Researcher: The target is an antibiotic biosynthesis monooxygenase from Gammaproteobacteria, possibly just one domain. Its site spans helices, strands and loops, and the binder is a 94-residue minibinder.

Target: MIKVIIERFVAESLESTYLNYMQETMQELSKFPGYVKGYSLQDKHDSRHFIVISNWKAECHWDKWLHSNERRAVIDRIQPLLDGPEKHTILEIPNQ

Starting binder: NAHRRKRTLRERADSVIRTGEKIIRYAEEKNRGNPVLASLINELKDLVRRLKEARREGIRSAAERREIRRLIREIARVMVRVLDEVDREARRSQ

Computed backbone of the complex, before any changes:
Amino acid sequence: MIKVIIERFVAESLESTYLNYMQETMQELSKFPGYVKGYSLQDKHDSRHFIVISNWKAECHWDKWLHSNERRAVIDRIQPLLDGPEKHTILEIPNQ
Amino acid sequence: NAHRRKRTLRERADSVIRTGEKIIRYAEEKNRGNPVLASLINELKDLVRRLKEARREGIRSAAERREIRRLIREIARVMVRVLDEVDREARRSQ
């Protein structure tokens, strides 16, 4: 079980366009093998700052999504809206 | 992180120029001879050019600041129209 955090900054005045496109992106994500659950969230104190939190059964499923045609089809519209690169953080519960 | 603090008008203008240029390239790649999209792209190019010129001239007087804010607003409006037309073209090409 892993958690992926995606941090994005959307260009000024394109926040509503991003939110509309993210509805379709989250729908496509939710159908992908190994996806468990996730949320698309907006920073309450900076309207341009967005976080996607997703949970996956294993990192191999996240990697397949990241390089998939399904992802490309929905992300292609989002990339030009971003002010700078998105950041991915891949996390797991530490094993003891 | 530059995005987390209040941005100066200069920083906003530079960000809007970068974004406008990205959207122009994206829309040009997607355009398949759509004259409405071509016209919107040309409008966006002109506004981005004018913002670059205004930015280079300086951001010192109230009049200069008002013009830069005006151009930022116009670019934002036209960027949305460009993106909407790209989406319309993609659906019509299906």
């Amino acid at each position: 079980m892993i958690k992926v955090i995606i941090e994005r900054f959307v260009a000024e005045s394109l926040e509503s366009t991003y939110l509309n496109y993210m509805q379709e992106t989250m729908q496509e994500l939710s159908k992908f093998p190994g996806y468990v659950k996730g949320y698309s969230l907006q920073d309450k104190h900076d309207s341009r700052h967005f976080i996607v939190i997703s949970n996956w059964k294993a990192e191999c499923h996240w990697d397949k999504w990241l390089h998939s045609n399904e992802r490309r089809a929905v992300i292609d519209r989002i990339q030009p809206l971003l002010d700078g690169p998105e950041k991915h953080t891949i996390l797991e519960i530490p094993n003891q | 992180n530059a995005h987390r603090r209040k941005r100066t008008l200069r920083e906003r203008a530079d960000s809007v120029i970068r974004t406008g240029e990205k959207i122009i390239r994206y829309a040009e790649e997607k355009n398949r001879g759509n004259p409405v999209l071509a016209s919107l792209i040309n409008e966006l190019k002109d506004l981005v050019r004018r913002l670059k010129e205004a930015r280079r001239e300086g951001i010192r007087s109230a009049a200069e600041r008002r013009e830069i804010r005006r151009l930022i607003r116009e670019i934002a409006r036209v960027m949305v129209r460009v993106l909407d037309e790209v989406d319309r073209e993609a659906r019509r090409s299906q």

Modeller: All structures and outcomes here are computed, with no experiment behind them. Each round mutates the incumbent, the best binder so far.

Researcher: I'm considering R to Y at position 7, V to E at 16 and D to Y at 87. Binder R7 pairs with target E12 and D83, V16 is free, and D87 hydrogen-bonds to target Y21. Worth it?

Modeller: Probably not; binding is predicted to fall. Y7 and E16 only graze the target, and Y87 rests against its R77. Losing the salt bridges and hydrogen bond plausibly costs binding.

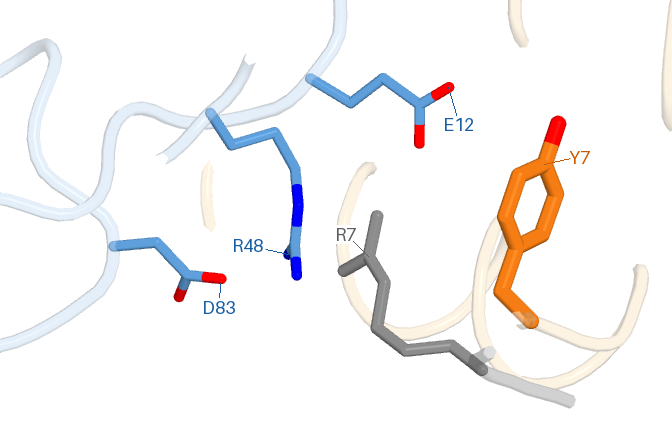
Binder R to Y at position 7 near target E12, R48 and D83, with the old side chain gray, the new orange and target residues blue. The close-ups each come from a single predicted structure, whose polar contacts are dashed; the text follows the consensus of the predictions, so the two can differ.

Researcher: What do Y to I at 26, M to T at 79 and D to N at 87 do to the complex? Y26 touches target D76 and P80, M79 touches L14, and D87 meets Y21.

Modeller: They weaken it greatly in the prediction. Contacts with P80, L14 and Y21 survive, but binder K30 loses its salt bridge to target D76. The smaller side chains may cover the site less well.

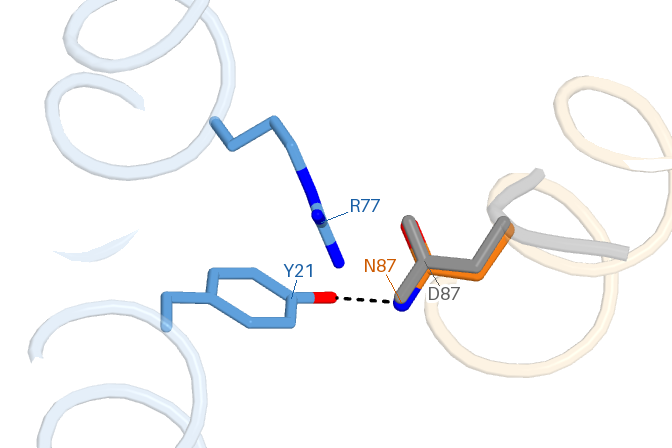
Binder D to N at position 87, with target Y21 and R77.

Researcher: Would K to L at 22, in the first helix, strengthen the grip? K22 lies against target P80 and hydrogen-bonds to the backbone of Q79 and L82.

Modeller: No, the predicted grip is far weaker, and the binder finds no reliable placement. Leucine's side chain cannot donate hydrogen bonds to backbone carbonyls, so lysine probably acts as an anchor.

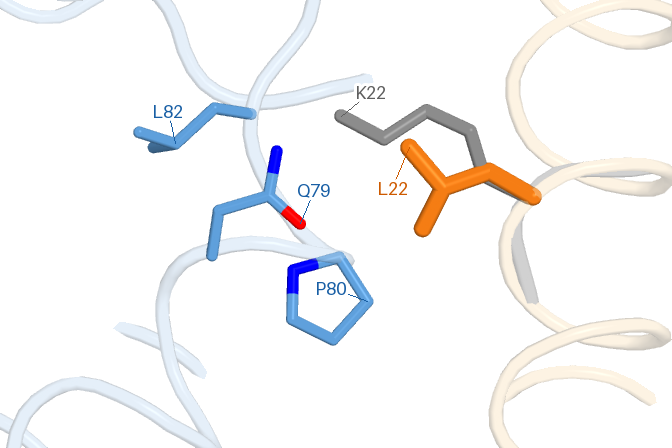
Binder K to L at position 22, overlaid on the earlier pose, with target Q79, P80 and L82.

Researcher: Are T to N at 19 and R to E at 50 worthwhile? T19 touches target A11; R50, on the second helix, has no partner.

Modeller: Probably, yes. A gain is predicted, and both carry forward. N19 keeps A11 and E50 stays free, while binder I23 reaches target P80 and L83 reaches L14. Better nonpolar packing may outweigh the hydrogen bond lost between binder S15 and target D83.

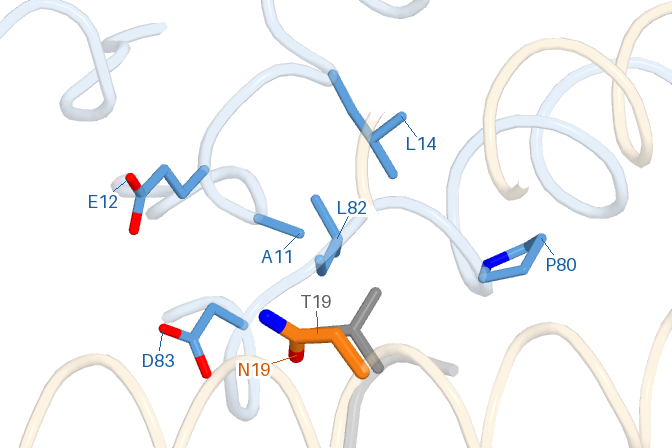
Binder T to N at position 19, with target A11, E12, L14, P80, L82 and D83.

Researcher: How do H to D at 3 and I to E at 72 affect the complex? H3 rests on target F9, and I72 brushes E12.

Modeller: Predicted binding drops sharply. Neither new residue holds a contact. Added negative charge may suit this acid-rich site poorly, though either mutation could be responsible.

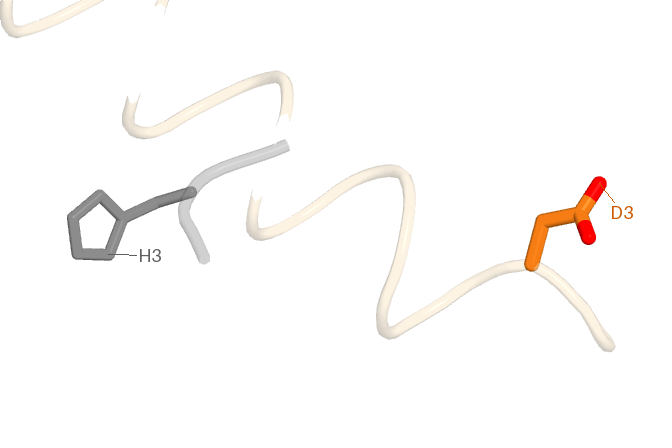
Binder H to D at position 3, with the old binder overlaid on the new pose and no target residue near enough to draw.

Researcher: Would N to S at 1, E to R at 29 and E to Q at 89 tighten the grip? None of the originals holds the target.

Modeller: Yes, predicted binding strengthens, and all three join the incumbent. R29 forms a salt bridge with target D76, and binder R4 meets F9; S1 and Q89 stay free. The charge reversal is a plausible cause, but is not isolated.

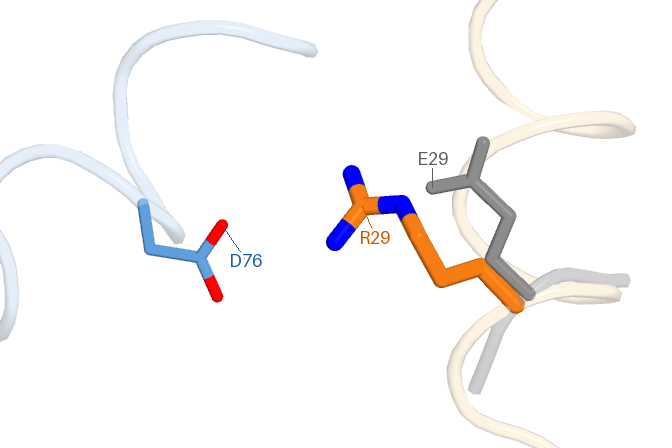
Binder E to R at position 29, with target D76.

Researcher: Is it worth trying S to N at 1, S to A at 15 and N to T at 19? S1 is free, S15 skims target D83, and N19 touches A11.

Modeller: Not for binding; little change is expected, so the incumbent stays. These positions keep similar contacts, while binder R7 trades target E12 for D83. Two mutations are reversions, suggesting that S1 and N19 are not essential to the earlier gains.

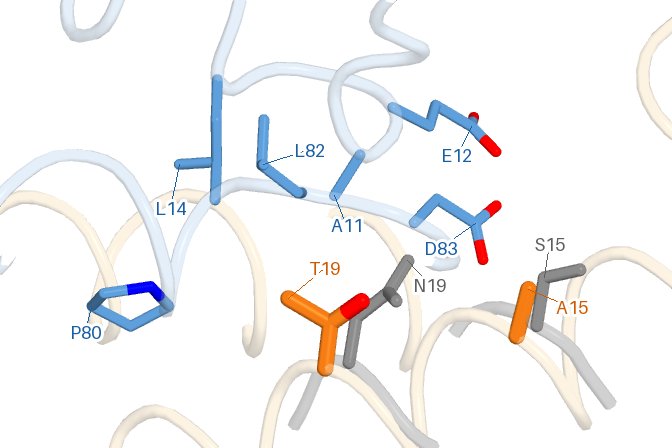
Binder N to T at position 19 and S to A at 15, with target A11, E12, L14, P80, L82 and D83.

Researcher: What about R to W at 4, N to R at 19 and M to F at 79? R4 touches target F9 and pairs with D46, N19 meets A11, and M79 meets L14.

Modeller: The modelled complex is much weaker. W4 lets go and F79 keeps L14. R19 adds bonds to target P80, L82 and D83, but binder R18 loses D83 and K22 loses L82. The long arginine may displace its neighbours.

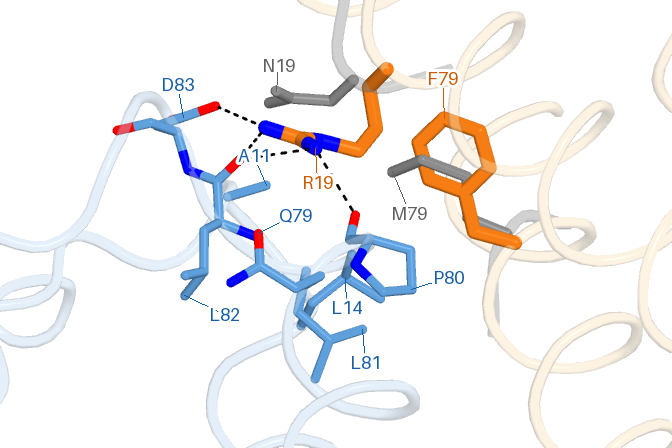
Binder N to R at position 19 and M to F at 79, with target A11, L14 and Q79 through D83.

Researcher: Would R to V at 12 and D to R at 87 improve the grip? R12 pairs with target E12, and D87 bonds to Y21 and R77.

Modeller: No, it is predicted to weaken greatly. V12 loses contact. R87 finds target E24 but gives up the Y21 hydrogen bond and sits near R77, where like charges probably repel.

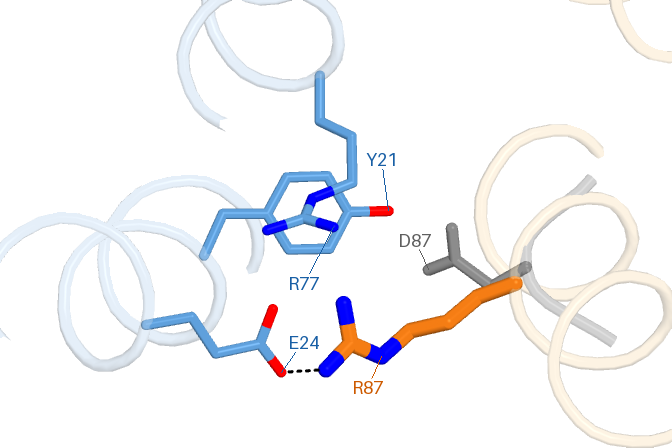
Binder D to R at position 87, with target Y21, E24 and R77.

Researcher: Are S to A at 1, R to H at 7 and I to T at 72 worth making? S1 is free, R7 pairs with target E12 near R48, and I72 grazes E12.

Modeller: Probably not; a large fall is predicted. H7 hydrogen-bonds to R48 but drops the salt bridge, and A1 and T72 are free. Binder L83 also leaves target L14. Both losses may contribute.

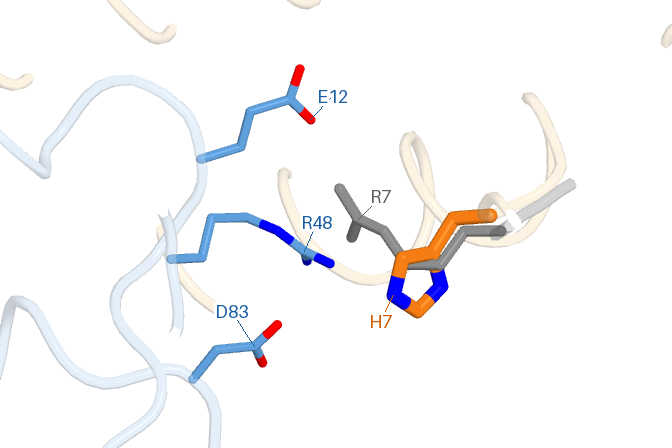
Binder R to H at position 7, with target E12, R48 and D83.

Researcher: What does R to S at 4 do alone? This loop arginine touches target F9 and pairs with D46.

Modeller: Nothing notable in the prediction, so the incumbent stands. S4 holds nothing, but binder H3 takes over F9, perhaps compensating.

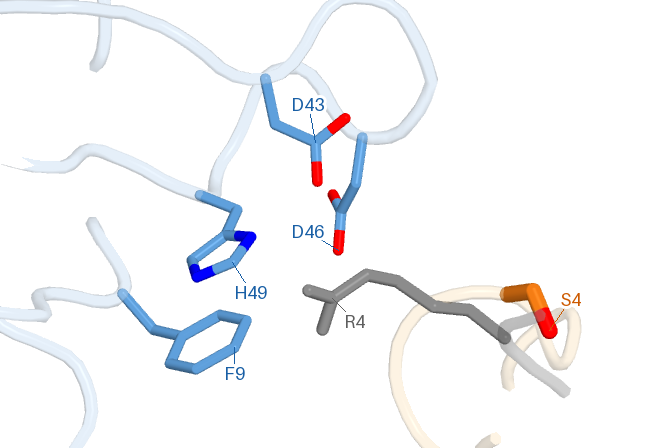
Binder R to S at position 4, with target F9, D43, D46 and H49.

Researcher: Would S to N at 1, R to G at 4 and V to L at 16 strengthen the hold? S1 is free, R4 meets target F9 and D46, and V16 brushes E12.

Modeller: No, predicted binding stays roughly level, and none is kept. G4 only skims D46, L16 still brushes E12, and binder H3 again covers F9. This loop seems adaptable.

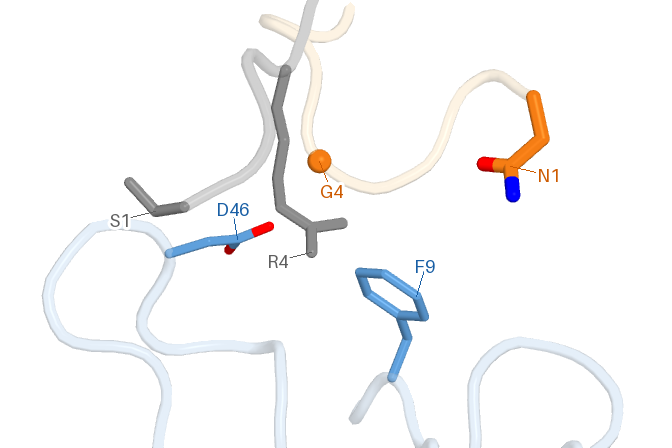
Binder R to G at position 4 and S to N at 1, with the old binder overlaid on the new pose, near target F9 and D46.

Researcher: Should I consider I to V at 23, Y to E at 26 and K to P at 30? I23 and Y26 lie against target P80, and K30 pairs with D76.

Modeller: Probably not; expected binding falls steeply. E26 keeps P80, but V23 hardly reaches it, P30 loses the salt bridge, and binder D87 leaves target Y21. Proline may also distort the helix.

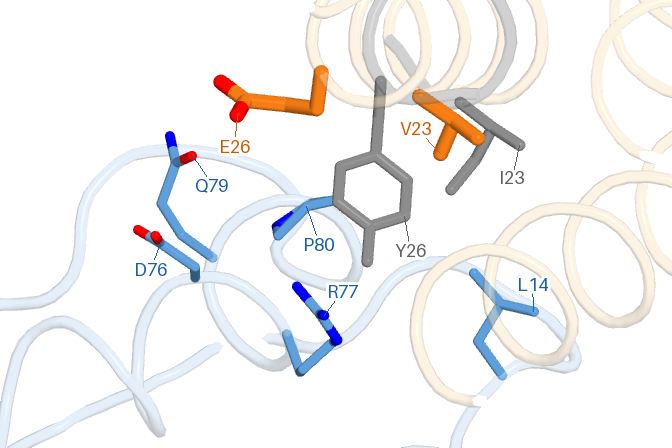
Binder Y to E at position 26 and I to V at 23, with target L14, D76, R77, Q79 and P80.

Researcher: What do I to A at 23, Y to H at 26 and I to L at 72 do? The first two cover target P80, and I72 skims E12.

Modeller: They weaken the modelled complex greatly. H26 retains P80, A23 and L72 lose contact, and binder L83 shifts from target L14 to P80. Smaller side chains probably leave this nonpolar patch underfilled.

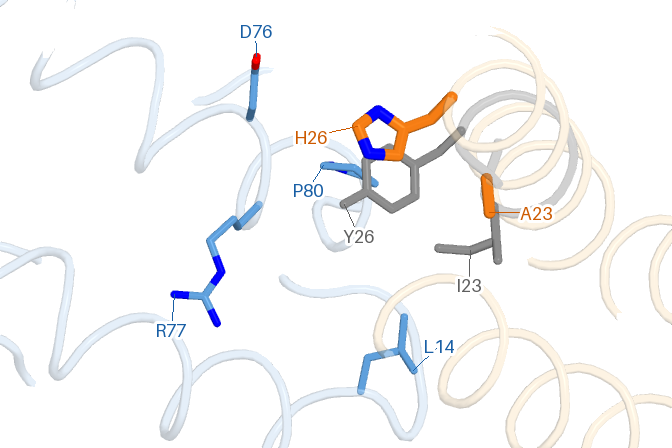
Binder Y to H at position 26 and I to A at 23, with target L14, D76, R77 and P80.

Researcher: Would S to A at 15 help by itself? S15 just reaches target D83.

Modeller: No, predicted binding is about the same, and the incumbent remains. A15 grazes D83 too, so the hydroxyl seems dispensable.

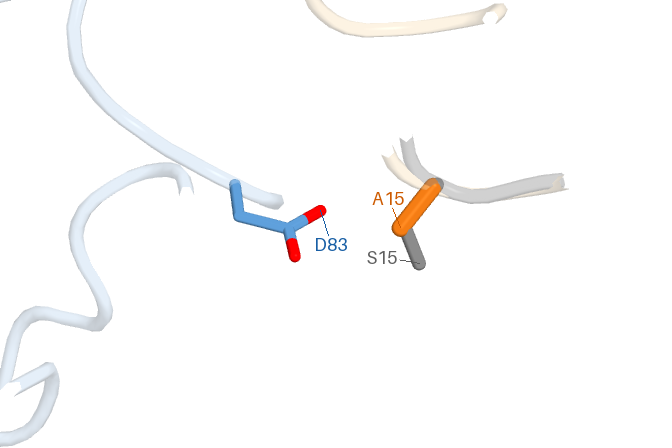
Binder S to A at position 15, with target D83.

Researcher: Are R to H at 18, M to L at 79 and D to E at 87 worthwhile? R18 pairs with target D83, M79 touches L14, and D87 bonds to Y21 and R77.

Modeller: Probably not; a large loss is predicted. H18 lets go, L79 scarcely reaches L14, and E87 keeps the R77 salt bridge without the Y21 hydrogen bond. Reach and geometry seem to matter alongside charge.

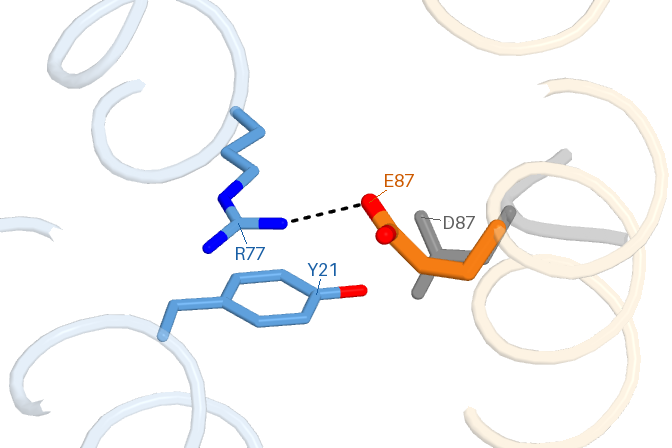
Binder D to E at position 87, with target Y21 and R77.

Researcher: What does A to G at 76, in the third helix, do? A76 lightly touches target S13.

Modeller: It strengthens the predicted complex and is kept. G76 still only brushes S13, but binder N19 gains a hydrogen bond to target D83, and I23 reaches L14. Removing the methyl may let the helices settle closer, though the local contact doesn't explain the gain.

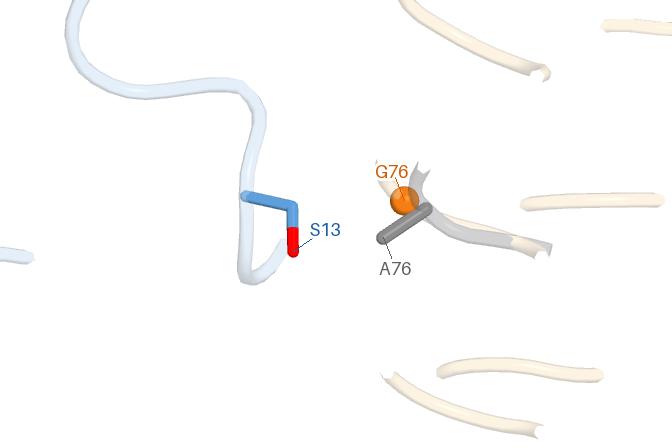
Binder A to G at position 76, with target S13.

Researcher: Which design comes out best, and what does this target want?

Modeller: That last one, with S1, N19, R29, E50, G76 and Q89. Its predicted binding is far better than the start's, with a confidently modelled interface.

Final binder: SAHRRKRTLRERADSVIRNGEKIIRYAERKNRGNPVLASLINELKDLVRELKEARREGIRSAAERREIRRLIREIGRVMVRVLDEVDRQARRSQ

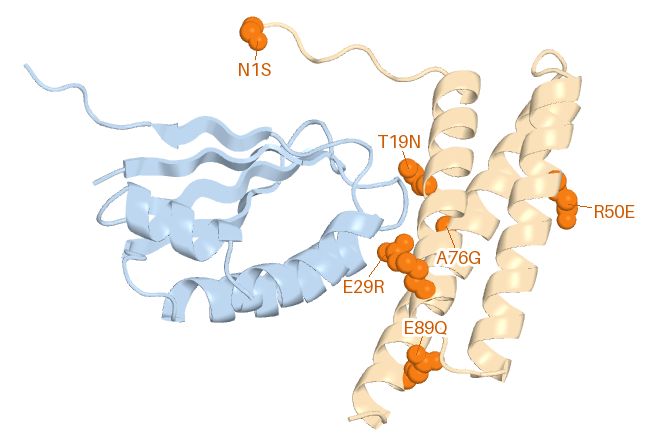
The final complex, with the target pale blue, the binder pale orange and side chains differing from the start as orange spheres.

Modeller: The predictions favor lysine at binder position 22, bonding to the target backbone at Q79 and L82. Around it, they favor substantial, largely nonpolar side chains: I23, Y26, M79 and L83 over target L14, P80 and L81. Positive residues meet the target's acids, with binder R7 and R12 at E12, R18 at D83, and K30 at D76. R29 is retained, though its salt bridge is absent from the final model. Aspartate at 87 suits target Y21 and R77, and glycine is preferred to alanine at 76. Positions 1, 4 and 15 look tolerant.

Most of this comes from combined mutations, so individual contributions are uncertain. The predictions argue against leucine at 22, shrinking the nonpolar patch, crowding position 19, removing the positive charges at 7, 12, 18 or 30, and placing a positive charge beside target R77.